Interviewer: The target is the phage integrase from *Actinobacillus minor*, perhaps only one domain of it, and the binder is a 66-residue minibinder. Here are the two starting sequences.
Target: MKIKNAKPKAKDYSLFDGYNLHLLIKPNNSKLWKFIYQSPETGKRIKLSLGKYPFKTLTEAREEARNYYKLLSDGICPKTHLE
Starting binder: NEEEEEEEHMSGLDKIMDKLFWIIDNIAFRIIKALRKSGGSKEQVQQVYMIAMQMKSLVHKIFFQQ

Predicted starting complex, target first:
Amino acid sequence: MKIKNAKPKAKDYSLFDGYNLHLLIKPNNSKLWKFIYQSPETGKRIKLSLGKYPFKTLTEAREEARNYYKLLSDGICPKTHLE
Amino acid sequence: NEEEEEEEHMSGLDKIMDKLFWIIDNIAFRIIKALRKSGGSKEQVQQVYMIAMQMKSLVHKIFFQQ
Repeated sequence: MKIKNAKPKAKDYSLFDGYNLHLLIKPNNSKLWKFIYQSPETGKRIKLSLGKYPFKTLTEAREEARNYYKLLSDGICPKTHLE
Repeated sequence: NEEEEEEEHMSGLDKIMDKLFWIIDNIAFRIIKALRKSGGSKEQVQQVYMIAMQMKSLVHKIFFQQ
């Protein structure tokens, strides 16, 4: 994942780092971590906000995504588990 | 004729990539649901998640490198 080389575009776009981790890059150069998955309970698409780059680093975002991915592999919805 | 499904604030390529990710996730979801109902192992479910992740990584590489 080449975050430092990711330039803003006229519209939103995302980089994908595996483990359902996305970095949303906005036209104003804001970079927002997202964990995007399909709920094992409902089948609906859920997008969790994990924080902003670079305040939340790539290493920190990866750790969170791996933890949520583990929950998914166990049949547990991350959003429901947190609430 | 044709349908206009693209959202104004997403690029055209990003919209296509997002739709492909959703298709991949839907297929994986159905496979995992079937595995769990038929007594599939935790390892089999994890393998489906890994394959889906690899497919999404490939799709992103193809579309983002433009």
How does the starting design sit on the target?

Designer: It lays two helices across the target. In the modelled complex, the first helix runs over the strands: binder Phe21 rests on target Phe16 and His22, Asp18 pairs with target Arg45, and Phe29 covers target Gln38, Pro40 and Gly43. The second helix reaches from the target's helical end, where binder Tyr49 sits against target Tyr69, Leu72 and Ser73, to the strand around target Phe16, which meets binder Lys56 and His60. Ahead of the helices, a loop holds target Lys11 and Asp12 through backbone hydrogen bonds.

Interviewer: Where do the structures and verdicts come from?

Designer: Both are computed, not measured: a model predicts each complex, and each effect is the difference between interface scores. Real binding is unknown. Each mutant is compared with the running best, and a swap is kept only if it improves on it.

Interviewer: Start with K56P, on the second helix.

Designer: Lys56 lies against target Phe16 and hydrogen-bonds to target Asn20. The mutant is predicted to bind much more weakly, so Lys56 stays. The model no longer places the binder with confidence, which leaves no new contacts to read. Proline cannot offer lysine's charged, hydrogen-bonding end, and it also tends to break helices, so either could be to blame.

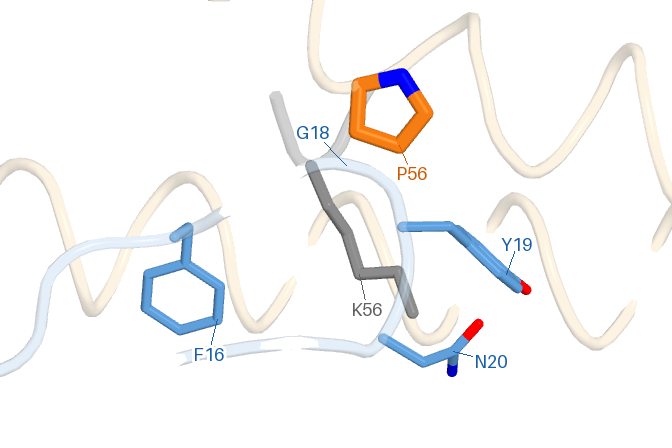
K56P, with the old side chain in gray, the new one in orange and target residues Phe16, Gly18, Tyr19 and Asn20 in blue. Throughout, dashed lines are the polar contacts of just the one model drawn; the description keeps to bonds found in a majority of the models.

Interviewer: Next is D18E, on the first helix. What does the aspartate do?

Designer: Asp18 forms a salt bridge with target Arg45. The predicted effect of the swap is close to nil, and the aspartate stays. Glu18 pairs with target Lys47 instead, while binder Asn26 loses its hydrogen bond to target Gln38. Probably one acid does as well as the other here because two positive target residues are within reach.

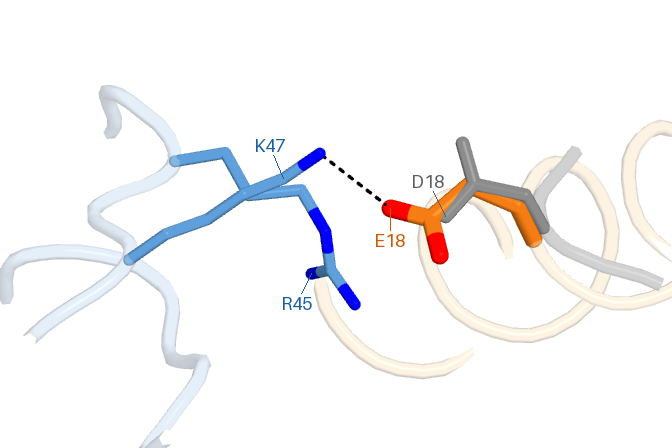
D18E beside target residues Arg45 and Lys47.

Interviewer: Then N26E, further along that helix.

Designer: Asn26 hydrogen-bonds to target Gln38. By the score, the mutant is level with the running best, which is left as it was. Glu26 still hydrogen-bonds to Gln38, now through its backbone as well as its side chain. Keeping that polar link likely explains the even result.

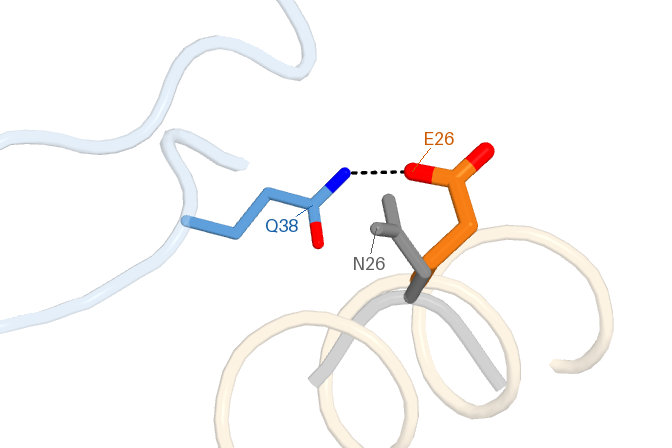
N26E beside target residue Gln38.

Interviewer: F64Y adds a hydroxyl near the end of the second helix. What is Phe64 touching?

Designer: It leans on target Tyr13 and Leu15. The calculation neither favors nor disfavors the swap, and Phe64 remains. Tyr64 has no steady contact with the target, so the phenylalanine's contacts there seem to contribute little.

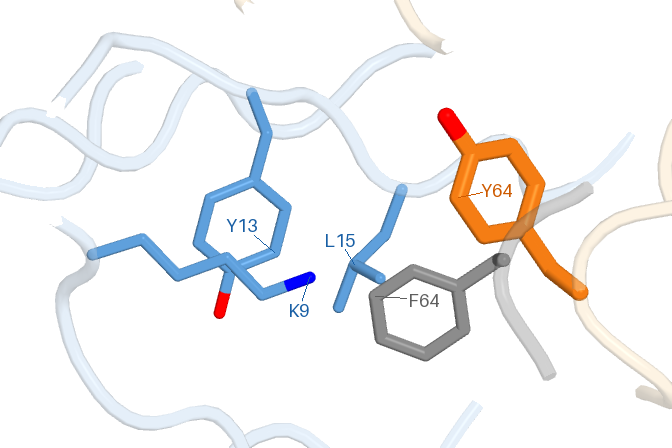
F64Y beside target residues Lys9, Tyr13 and Leu15.

Interviewer: Back to position 56, this time with K56L.

Designer: The lysine's role is unchanged: contact with target Phe16 and a hydrogen bond to target Asn20. K56L is a far poorer predicted binder, and it is dropped. Again the model gives no pose it trusts. Leucine suits a helix but cannot hydrogen-bond through its side chain, so the loss shared with proline is lysine's polar, charged end.

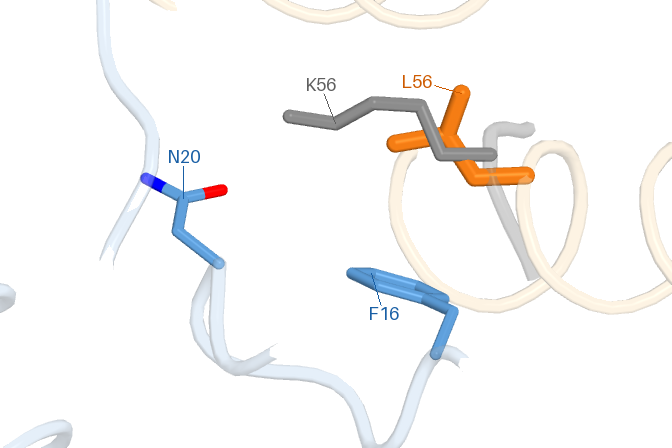
K56L beside target residues Phe16 and Asn20.

Interviewer: K42Q, at the start of the second helix, removes a charge. What is it facing?

Designer: Lys42 has a salt bridge with target Asp74 but also sits near target Lys70, a like charge. The mutant scores about the same, so Lys42 is retained. Gln42 hydrogen-bonds to Asp74 and to the backbone of target Ser73. Those bonds may make up for the lost salt bridge.

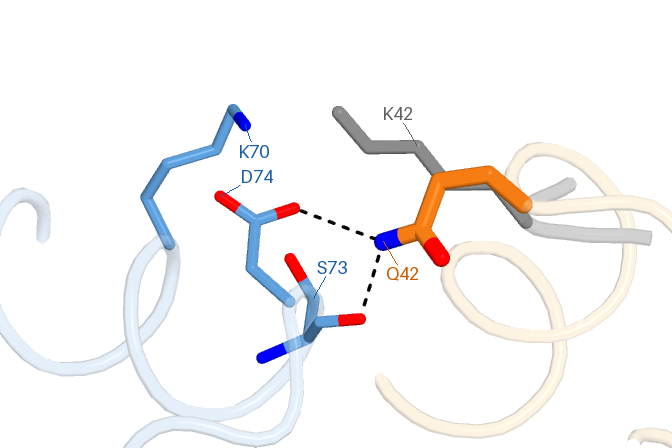
K42Q beside target residues Lys70, Ser73 and Asp74.

Interviewer: Q46T, one turn along?

Designer: Gln46 only grazes target Ser73. No real change is predicted, and the glutamine is kept. Thr46 makes the same slight contact, so there is little here for the swap to alter.

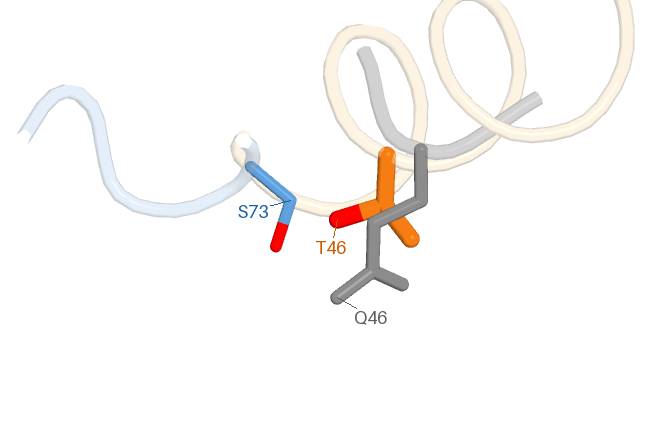
Q46T beside target residue Ser73.

Interviewer: Position 26 again, with N26D.

Designer: Asn26 still has its hydrogen bond to target Gln38. This mutant ties with the running best by the score, and Asn26 stays. Asp26 bonds to Gln38 through both side chain and backbone, as Glu26 does. Any of these three polar residues appears able to serve.

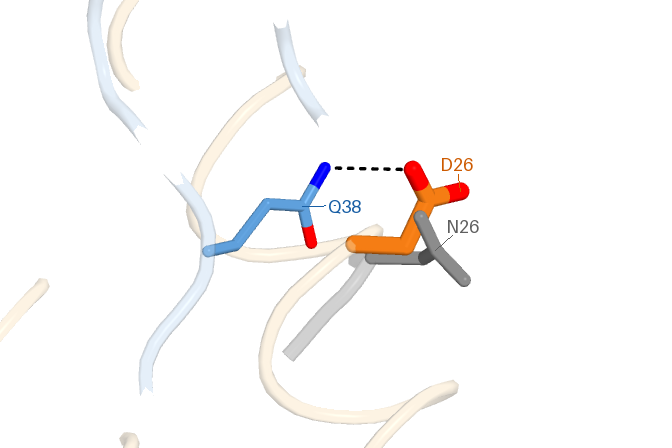
N26D beside target residue Gln38.

Interviewer: S57G strips a side chain from the second helix. Does the serine reach the target?

Designer: Only just, at target Phe16 and Gly18. The predicted effect is negligible, and the serine remains. Gly57 still skims Phe16, so the serine's side chain seems to matter little.

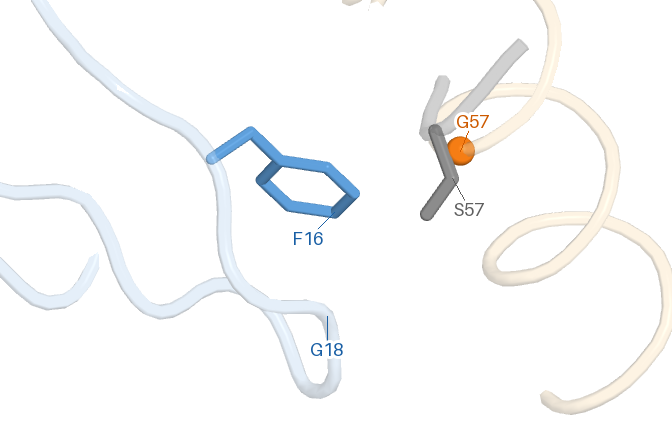
S57G beside target residues Phe16 and Gly18.

Interviewer: Now W22R, which trades a large aromatic for a positive charge on the first helix.

Designer: Trp22 lies against target Arg45. W22R is superior by the score and becomes the running best, so Arg22 is carried forward. The new side chain still lies along Arg45, and it is close to target Lys47 too. All three are positive, which should count against the swap, so the contacts don't explain the gain.

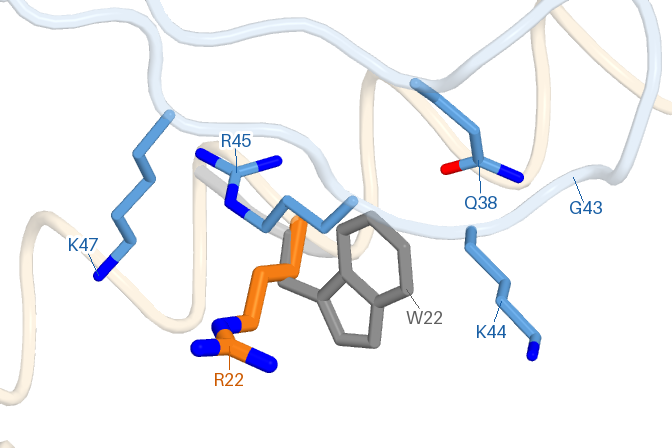
W22R beside target residues Gln38, Gly43, Lys44, Arg45 and Lys47.

Interviewer: With Arg22 in place, M10L comes next, in the loop before the first helix.

Designer: Met10 makes only slight contact with target Lys11 and Asp12. The mutant is predicted to bind about as well as the running best, which keeps its methionine. Leu10 sits more closely against Asp12, but a greasy side chain probably gains little from an acidic one.

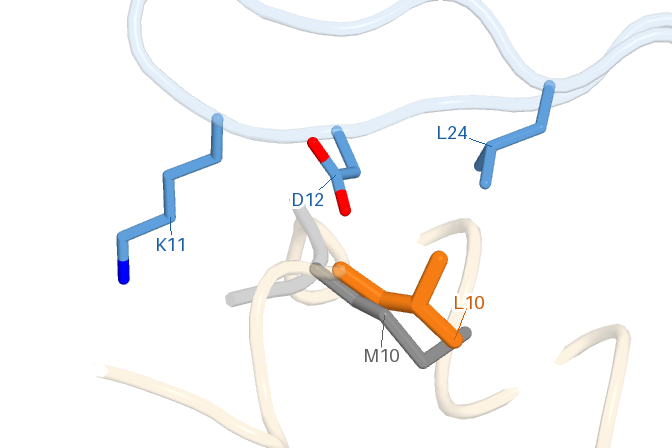
M10L beside target residues Lys11, Asp12 and Leu24.

Interviewer: Two swaps together: F29Y + M53Q, one on each helix.

Designer: Phe29 covers target Gln38, Pro40 and Gly43, while Met53 rests on target Tyr19 and Tyr69. The pair is favored by the calculation, and both swaps join the running best. Tyr29 keeps all of the phenylalanine's contacts. Gln53 touches target Gly18, Tyr19 and Tyr69, its side chain hydrogen-bonds to the backbone of Tyr19, and its own backbone bonds to Tyr69. Those new bonds may help, but the two swaps are never separated, so neither can claim the credit.

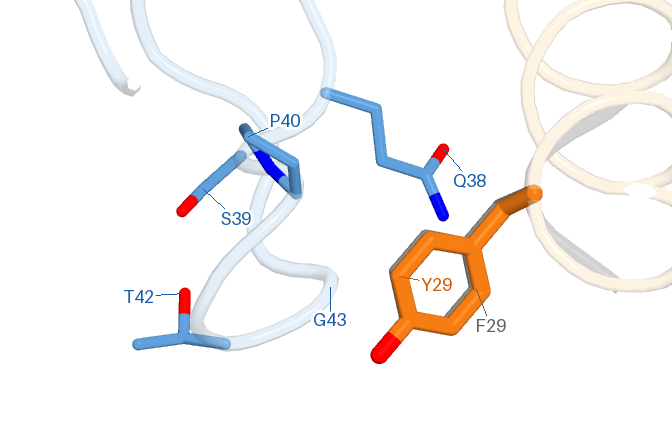
F29Y, from the F29Y + M53Q mutant, beside target residues Gln38, Ser39, Pro40, Thr42 and Gly43.

Interviewer: Another pair, F21D + Y49N. Both replace aromatics.

Designer: Phe21 sits on target Phe16 and His22. Tyr49 lies against target Tyr69, Leu72 and Ser73, with a backbone hydrogen bond to Tyr69. The predicted effect is strongly negative, and both aromatics stay. Asp21 just brushes target His22 and Arg45, and Asn49 keeps only the backbone bond. Two aromatic contacts vanish together, a likely cause, though this mutant cannot divide the loss between them.

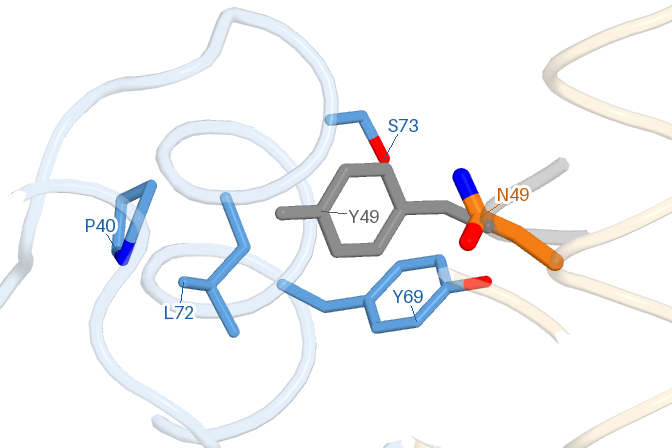
Y49N, from the F21D + Y49N mutant, beside target residues Pro40, Tyr69, Leu72 and Ser73.

Interviewer: A52E puts a larger, charged residue on the second helix. What is next to the alanine?

Designer: Target Tyr69, which Ala52 lightly touches. The mutant is much inferior by the score, and the alanine is kept. Glu52 grazes target Asn20 and Tyr69, while binder Gln46 loses its contacts with target Ser73 and Asp74. The likely problem is a bulky, charged side chain where a small one fitted, with no positive partner in contact.

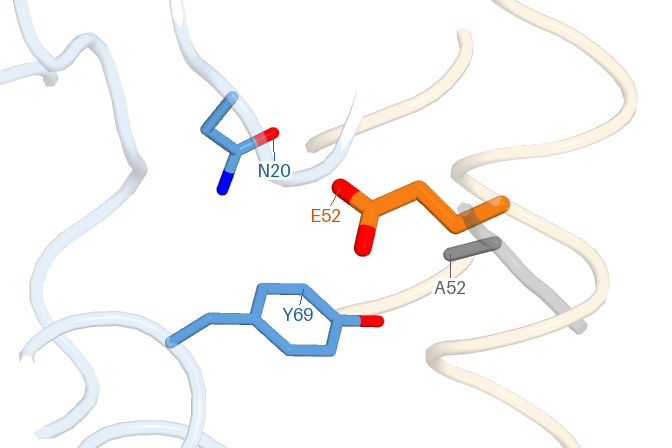
A52E beside target residues Asn20 and Tyr69.

Interviewer: F21S tests position 21 by itself.

Designer: Phe21 is still resting on target Phe16 and His22. F21S is predicted to bind more weakly, so the phenylalanine remains. Ser21 barely meets target Arg45 and leaves both aromatic neighbors behind. Serine is probably too small and polar to replace that contact. So losing Phe21 is costly by itself, though the cost of Y49N is still unknown.

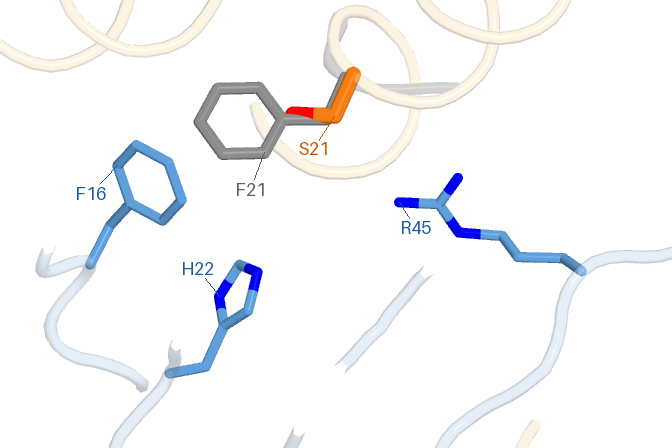
F21S beside target residues Phe16, His22 and Arg45.

Interviewer: D25Q exchanges an acid for its neutral counterpart on the first helix.

Designer: Asp25 has a salt bridge with target Arg45 and also touches target Gln38. The calculation heavily disfavors the swap, and Asp25 stays. Gln25 hydrogen-bonds to the backbone of target Ile36 instead. That bond apparently doesn't compensate for the lost charge pairing with Arg45.

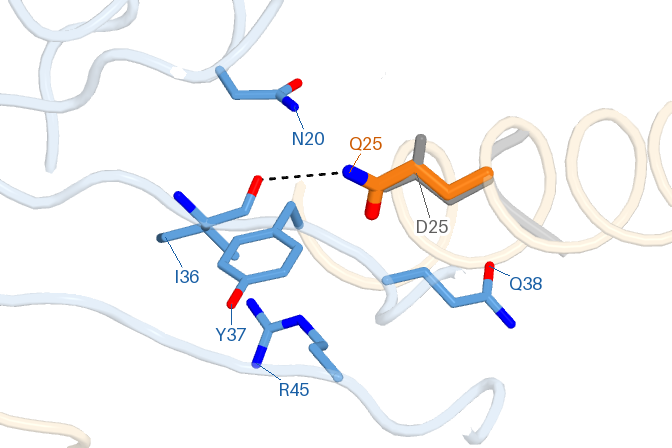
D25Q beside target residues Asn20, Ile36, Tyr37, Gln38 and Arg45.

Interviewer: D14Q makes the same kind of exchange near the start of that helix.

Designer: Asp14 sits on target Tyr13 and hydrogen-bonds to the backbone of target Ser14. The score hardly moves, and the aspartate is retained. Gln14 only grazes those two residues, and the loop's backbone bonds to target Asp12 go as well. Unlike Asp25, Asp14 has no positive partner to lose, which may be why the swap is tolerated.

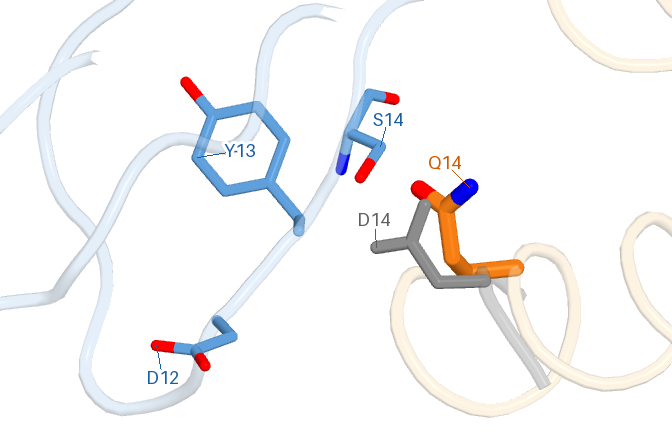
D14Q beside target residues Asp12, Tyr13 and Ser14.

Interviewer: V45L + A52E brings Glu52 back with a larger residue at 45.

Designer: Val45 barely meets target Ser73, and Ala52 barely meets target Tyr69. This mutant is a far poorer predicted binder, and neither swap is kept. Leu45 finds no steady contact, and Glu52 only grazes target Asn20. A52E alone does similar harm, so it probably accounts for much of this, while the effect of V45L is not isolated.

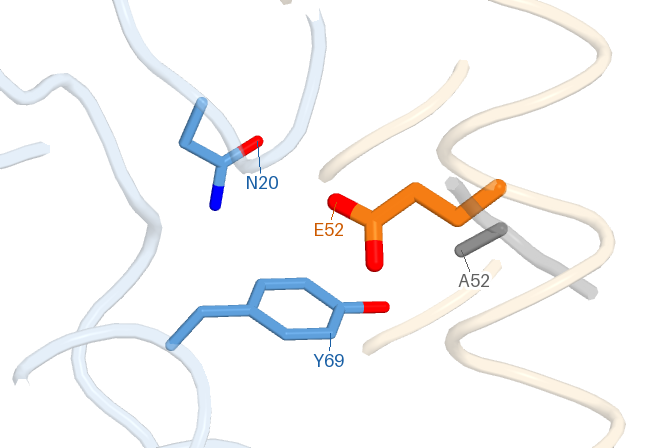
A52E, from the V45L + A52E mutant, beside target residues Asn20 and Tyr69.

Interviewer: And H60N, toward the end of the second helix?

Designer: In the running best, His60 rests on target Phe16. The predicted effect is positive, and Asn60 is carried forward. The asparagine also rests on Phe16, so the listed contacts look the same before and after and don't explain the improvement.

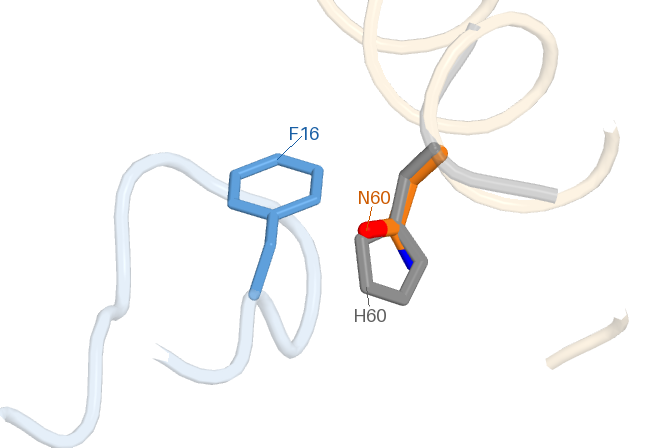
H60N beside target residue Phe16.

Interviewer: Where does that leave the design?

Designer: The overall best carries W22R + F29Y + M53Q + H60N, and it is predicted to bind much more tightly than the starting design.
Final binder: NEEEEEEEHMSGLDKIMDKLFRIIDNIAYRIIKALRKSGGSKEQVQQVYMIAQQMKSLVNKIFFQQ

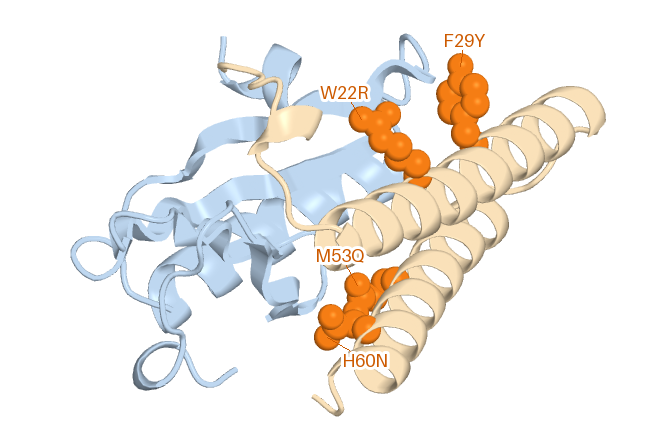
The whole final complex, with the target in pale blue, the binder in pale orange and the side chains that differ from the start as orange spheres.

Interviewer: What, then, does this target want from a binder?

Designer: On the first helix, the predictions favor an aromatic at 21 against target Phe16 and His22; serine is poorer there, and aspartate fails in a pair. They favor an acid at 25 to pair with target Arg45, since neutral glutamine costs a lot. At 18, either acid serves. Position 26 accepts asparagine, aspartate or glutamate, all of which can hydrogen-bond to target Gln38. Arginine beats tryptophan at 22, for reasons the contacts don't show.

On the second helix, keep lysine at 56, where both proline and leucine do great harm, and a small residue at 52, where glutamate does too. Asparagine is preferred to histidine at 60, again without a clear reason. Tyrosine at 29 and glutamine at 53 are favored as a pair. Tyr49 makes broad contact with the target's helical end and is worth keeping, though its own share is untested.

Positions 10, 14, 42, 46, 57 and 64 tolerate the swaps tried, so they look like freer ground. The things to avoid are losing the aromatic at 21, the acid at 25 or the lysine at 56, and crowding a bulky charge in beside target Tyr69.